Side-chain changes in a minibinder against a DUF488 domain-containing protein

A loop glutamate, set between two helices, marks an acidic site on this DUF488 domain-containing protein from Microbacteriaceae. All structures here are computer models, and every binding outcome is predicted from them, not measured.

Target: MTTIHVKRIRDAADASDGTRILVNRLWPRGISKERAALTMWLKEITPSNELRKAYHGGELDADAFAAAYRGELEADDEARAEARVELRRLLAEHETVTLLFDAANTEFNHATVLREWILEGGLDATR

Starting binder, 63 residues: HEEDEERDMTSEERKALRQEAIEFLEEGDKEGAYRYLRENGMSARRSRLIVKFLYPYAQSLRR

The two are predicted to dock like this:
Amino acid sequence: MTTIHVKRIRDAADASDGTRILVNRLWPRGISKERAALTMWLKEITPSNELRKAYHGGELDADAFAAAYRGELEADDEARAEARVELRRLLAEHETVTLLFDAANTEFNHATVLREWILEGGLDATR
Amino acid sequence: HEEDEERDMTSEERKALRQEAIEFLEEGDKEGAYRYLRENGMSARRSRLIVKFLYPYAQSLRR
């Protein structure tokens, strides 16, 4: 059973992180590839730009954002499906995975929603 | 703007309206979901965004 952590990319990398996966659409400003120490940058698993803007613009509250993002995670488009395949592979191959994000709210963000979705079996129920 | 006009609602009221709208969306009834939200005081802008972004989620609930 894979342990899944969420962590700020800006926090120091640690061996306990295991497999480090960046779940940001854009590369975090000021972070070198060496400092990031990533196994994978999984851009296509992240919320759409339009959804992100609706949430940060105040049109959607946290619960609506979480539901909307879950809907996007299960989309049938090729890029999203490929990202799910890669994420599934990484979870199967490693005992510990850390989802890295660059967001101000460390207690609720797209990475925390992604983690909960995985733990609920959402990823396993998709193609 | 008129499309931003919205009744004052608590967080709990907004959640309840959204949950009911999701039931319309599970049935594929986007127009019904929109009308329901509007009739209960949600702005036109937010109602459109709710329908747009929650429709895929509601469809995934159908299994």

The binder lays its third helix across the site, while Arg18 reaches in from its first. Each round alters the reference, the best design so far.

Round 1. The binder takes leucine in place of Phe53, which lies against target Glu50, Leu51 and Leu60. Predicted binding is improved, and this becomes the reference. Leu53 touches only Glu50 and Leu51. Binder Arg46 gains a salt bridge to target Glu59, while Tyr57 and Ser60 lose contact with target Arg70 and Glu74, respectively. The smaller side chain may let the helix settle more comfortably.

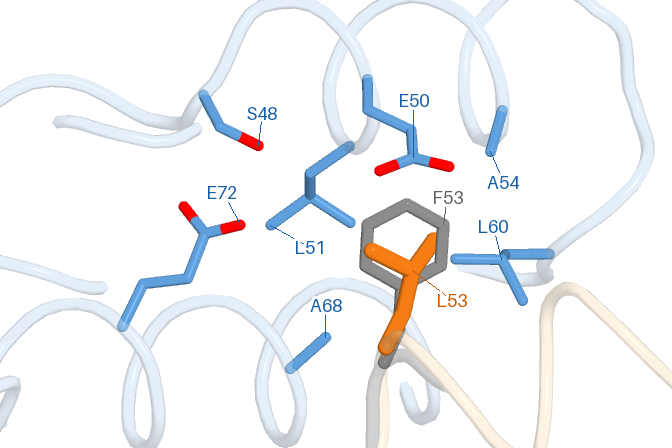
Leucine (orange) in place of Phe53 (gray), with target residues in blue, including Glu50, Leu51 and Leu60. Each close-up shows one of several predicted models, with close polar atoms joined by dashes; the text follows the consensus of the predictions, so the two can differ.

Round 2. Alanine goes in place of Arg46, and arginine in place of Leu49. Both original residues touch target Glu59, and Arg46 also hydrogen-bonds to the backbone of Gly58 and Glu59. The variant scores far below the reference, with no reliable placement. Alanine cannot make arginine's polar bonds, a plausible cause, though either change could be responsible.

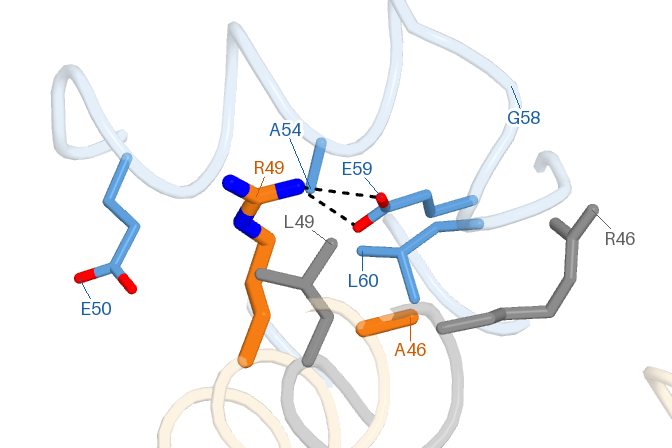
Alanine in place of Arg46 and arginine in place of Leu49, near target Gly58 and Glu59.

Round 3. The changes are glutamine in place of Glu27 and arginine in place of Glu31, in the binder's first and second helices. Neither glutamate steadily touches the target. The modelled interaction gets stronger, and both changes are kept. The new residues also lack steady contacts, but a less negative binder may suit the acidic site.

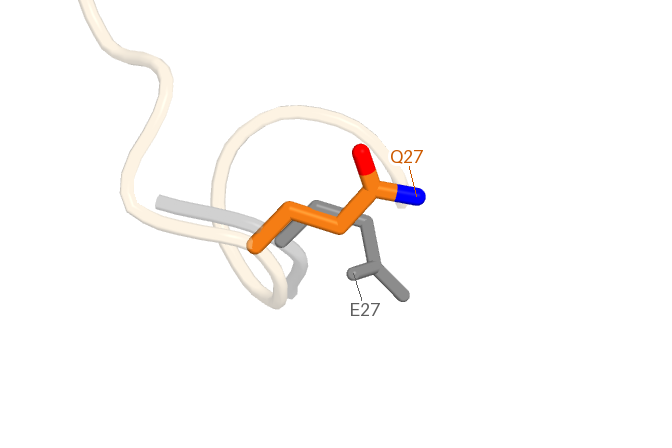
Glutamine in place of Glu27, with no target residue close enough to draw.

Round 4. Lysine goes in place of both Arg45 and Arg46, glycine in place of Leu53, and histidine in place of Tyr57. Arg45 grazes target Glu59, Arg46 grips that loop, Leu53 meets Glu50 and Leu51, and Tyr57 covers Ala67. Predicted binding is greatly reduced. The complex is too uncertain to read, but glycine removes packing and tends to destabilize helices, making it one suspect.

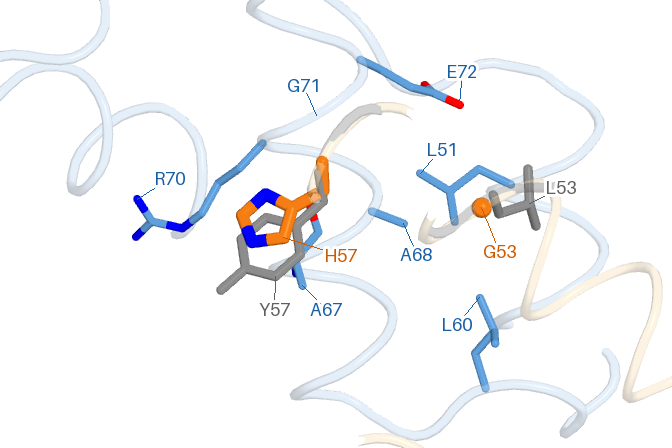
Glycine in place of Leu53 and histidine in place of Tyr57, overlaid on the earlier pose near target Leu51 and Ala67.

Round 5. The binder's opening loop, which has no steady target contact at these positions, receives asparagine in place of His1, lysine in place of Arg7 and proline in place of Asp8. Lysine also goes in place of Arg45, which skims target Glu59. This design is predicted to bind more tightly and becomes the reference. Lys45 rests on Glu59 and forms a salt bridge with it. That could help, as could shedding another negative charge, but the effects are not separated.

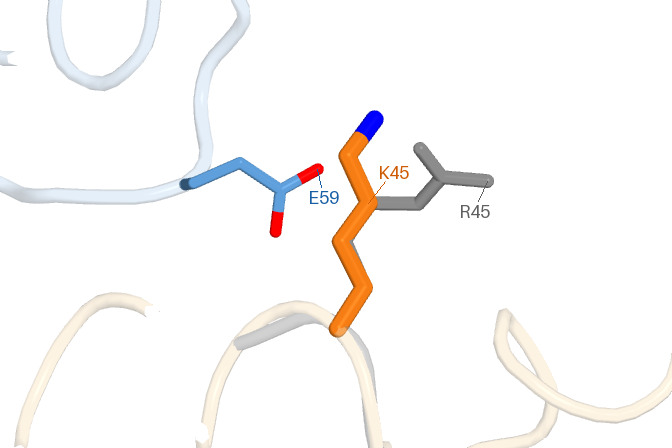
Lysine in place of Arg45, beside target Glu59.

Round 6. The binder carries valine in place of Tyr57, whose ring rests on target Ala67. The modelled interaction gets much weaker, and no dependable pose emerges. Short, branched valine probably cannot cover the same surface, and it is less suited to a helix.

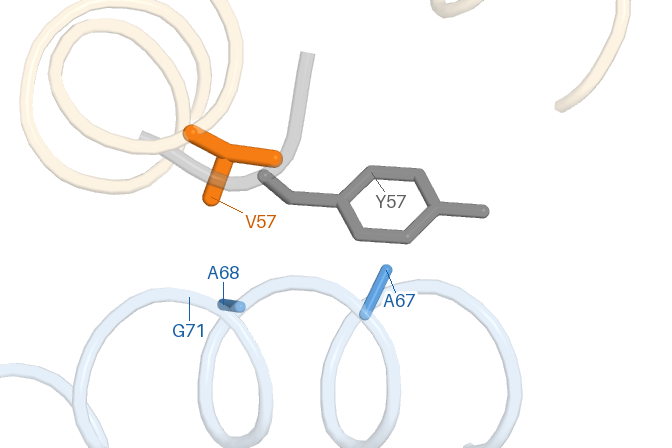
Valine in place of Tyr57, near target Ala67, Ala68 and Gly71.

Round 7. Phenylalanine returns in place of Leu53, which touches target Glu50 and Leu51. The change is predicted to impair binding. The ring reaches Leu60 again, so, as in round 1, the wider contact belongs to the lower-scoring design. Fit seems to matter more than bulk here.

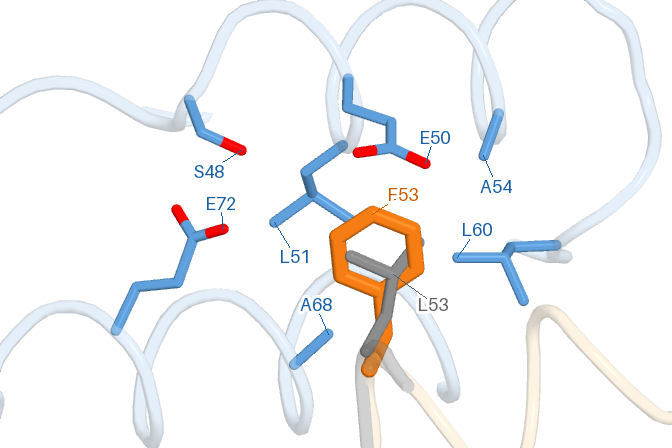
Phenylalanine in place of Leu53, among target Glu50, Leu51 and Leu60.

Round 8. This round puts lysine in place of Arg18 and phenylalanine in place of Leu49. Arg18 forms a salt bridge with target Asp61 and lies on Ala64, while Leu49 touches Ala54 and Glu59. Predicted binding is sharply reduced, leaving the binder's position uncertain. Lysine may not reproduce arginine's bonding geometry, or the ring may crowd the target loop.

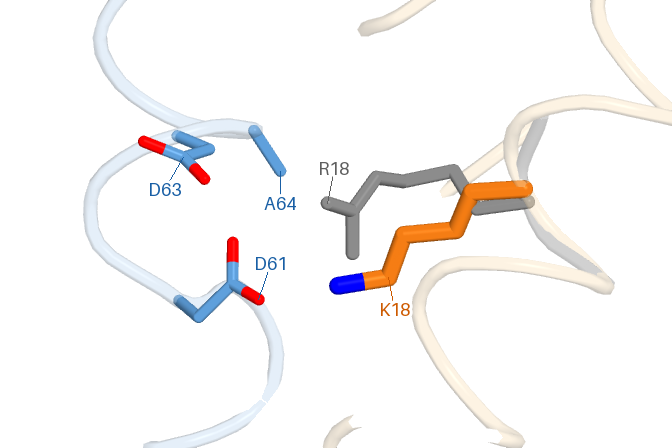
Lysine in place of Arg18, overlaid on the earlier pose near target Asp61 and Ala64.

Round 9. The binder takes tyrosine in place of Arg18, methionine in place of Lys45, arginine in place of Leu49 and glutamate in place of Leu54. The first two originals pair with target Asp61 and Glu59; Leu49 meets Ala54 and Glu59, and Leu54 covers Ala67 and Ala68. The result scores far below the reference and has no trustworthy pose. Losing salt bridges and placing a charge against alanines could each contribute.

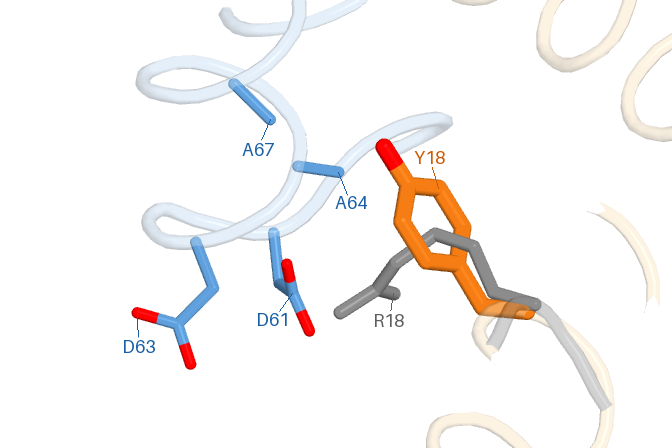
Tyrosine in place of Arg18, overlaid on the earlier pose near target Asp61, Asp63 and Ala64.

Round 10. The sole change is leucine in place of Arg18, the partner of target Asp61 and Ala64. The variant is predicted to bind more weakly. Leu18 still touches Ala64, and binder Tyr57 regains target Arg70, but the Asp61 salt bridge disappears. Packing alone apparently cannot replace that charge pair.

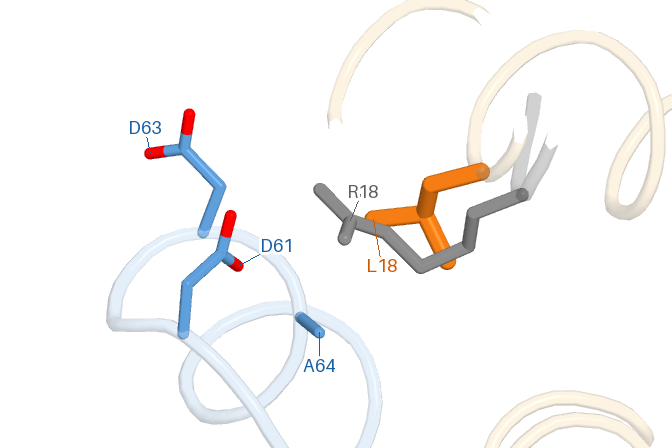
Leucine in place of Arg18, near target Asp61 and Ala64.

Round 11. Arginine returns in place of Lys45, which is salt-bridged to target Glu59. Predicted binding is essentially unchanged, so the reference stays. Arg45 touches Glu59 without the bridge. This suggests that the gain in round 5 owes more to the opening-loop changes than to Lys45.

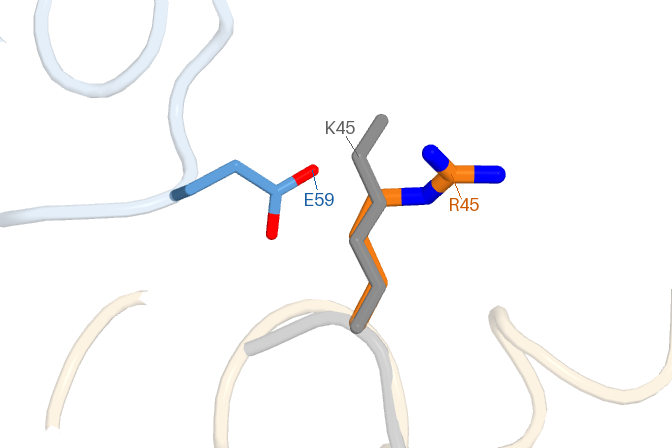
Arginine in place of Lys45, beside target Glu59.

Round 12. The binder has arginine in place of Pro56, which sits against target Gly71. It scores about level with the reference and is not adopted. Arg56 keeps Gly71 and extends to Glu74 and Ala75, without a salt bridge. These added contacts at the edge seem to contribute little.

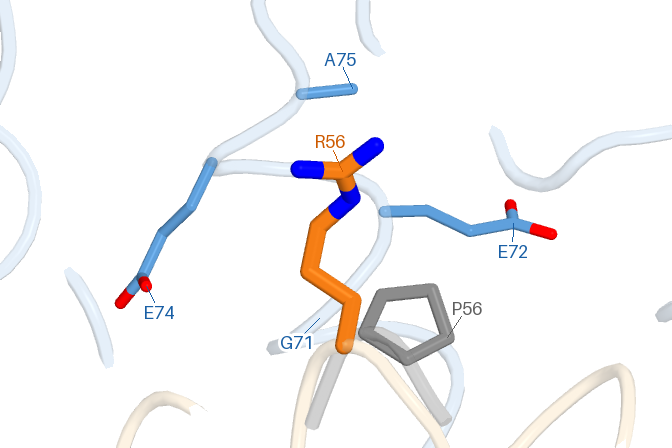
Arginine in place of Pro56, near target Gly71, Glu74 and Ala75.

Round 13. Isoleucine goes in place of Arg18, phenylalanine in place of both Leu53 and Leu54, and arginine in place of Ser60. The originals meet, respectively, target Asp61 and Ala64, Glu50 and Leu51, Ala67 and Ala68, and, faintly, Glu74. Together the changes are predicted to impair binding severely, and no convincing complex forms. The liabilities of rounds 7 and 10 probably recur, perhaps with crowding from adjacent rings.

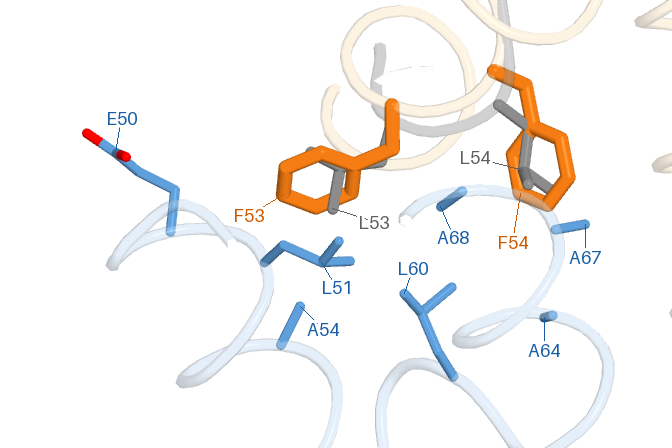
Phenylalanine in place of Leu53 and Leu54, near target Leu51, Leu60, Ala67 and Ala68.

Round 14. The changes are methionine in place of Ile50, which just brushes target Leu60, and isoleucine in place of Pro56, which touches Gly71. The modelled interaction gets far weaker. Met50 lies against Leu60 and Ile56 keeps Gly71, so the contacts do not explain the drop.

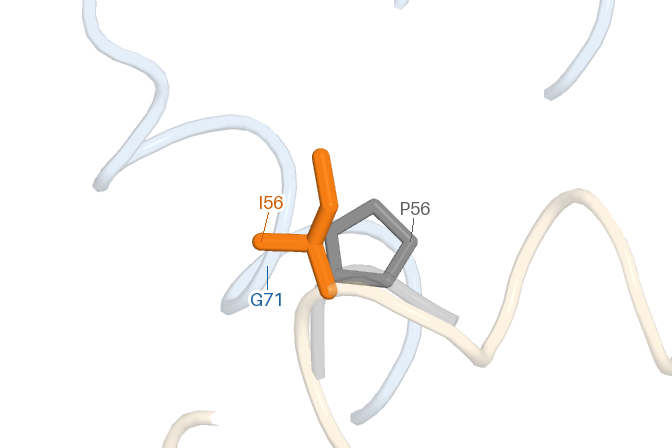
Isoleucine in place of Pro56, beside target Gly71.

Round 15. The binder receives tyrosine in place of Arg18, methionine in place of Ile50, and phenylalanine in place of both Leu53 and Tyr57. The originals meet, respectively, target Asp61 and Ala64, Leu60 (barely), Glu50 and Leu51, and Ala67. This variant is predicted to bind much more weakly. Each new side chain touches more of the target, with Tyr18 hydrogen-bonding to Asp61 and Phe53 reaching Ala54, Leu60 and Ala68. However, binder residues 18 and 46 lose their salt bridges, and Lys52 and Leu54 lose some packing. Added bulk may displace better interactions.

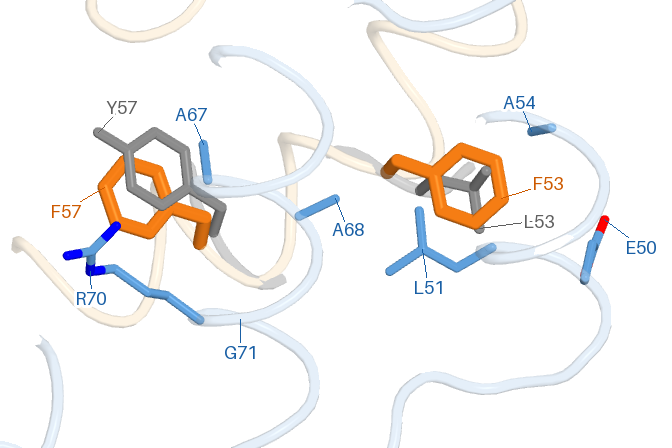
Phenylalanine in place of Leu53 and Tyr57, near target Leu51, Ala67 and Arg70.

Round 16. Phenylalanine goes in place of Leu49, which touches target Ala54 and Glu59, and alanine in place of Leu53, which touches Glu50 and Leu51. Predicted binding is heavily reduced, and the placement is unreliable. The ring may be too large, the alanine too small, or both.

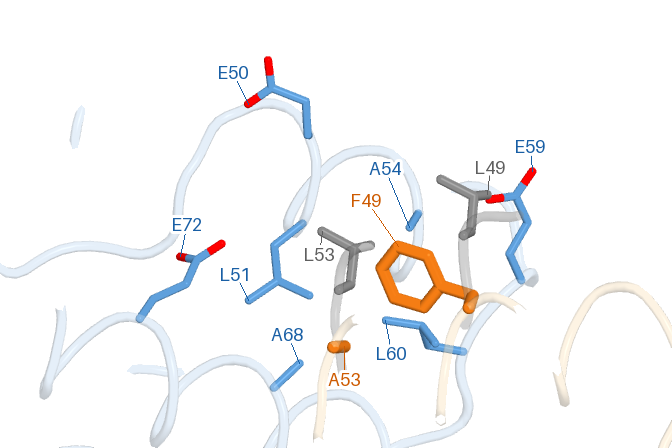
Phenylalanine in place of Leu49 and alanine in place of Leu53, near target Leu51, Ala54 and Glu59.

The best design comes from round 5 and also carries the changes of rounds 1 and 3. It scores far above the start, with a confidently modelled interface.

Final binder: NEEDEEKPMTSEERKALRQEAIEFLEQGDKRGAYRYLRENGMSAKRSRLIVKLLYPYAQSLRR

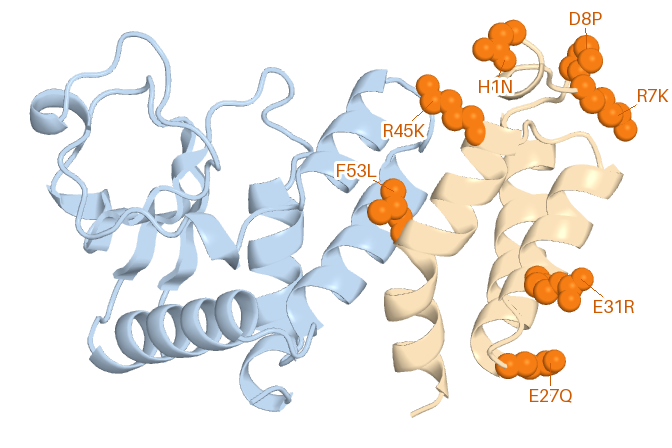
The final complex, with the target pale blue, the binder pale orange and the changed side chains as orange spheres.

The predictions favor positive side chains facing the target's acids. Binder Arg18 pairs with Asp61, Arg46 holds Glu59 and the loop backbone, and Lys52 and Lys15 pair with Glu50 and Asp63, although these two lysines are never varied. Position 45 accepts lysine or arginine. Fewer acidic residues away from the interface may also help.

For packing, the predictions favor leucine at binder position 53, against target Glu50 and Leu51, and tyrosine at 57, over Ala67. Leu49 and Leu54 are worth keeping, though they are changed only in combinations. Position 56 tolerates proline or arginine. The changes to avoid are a ring at 53, a short branched residue at 57, loss of the charge at 18, and bulk added merely to touch more surface.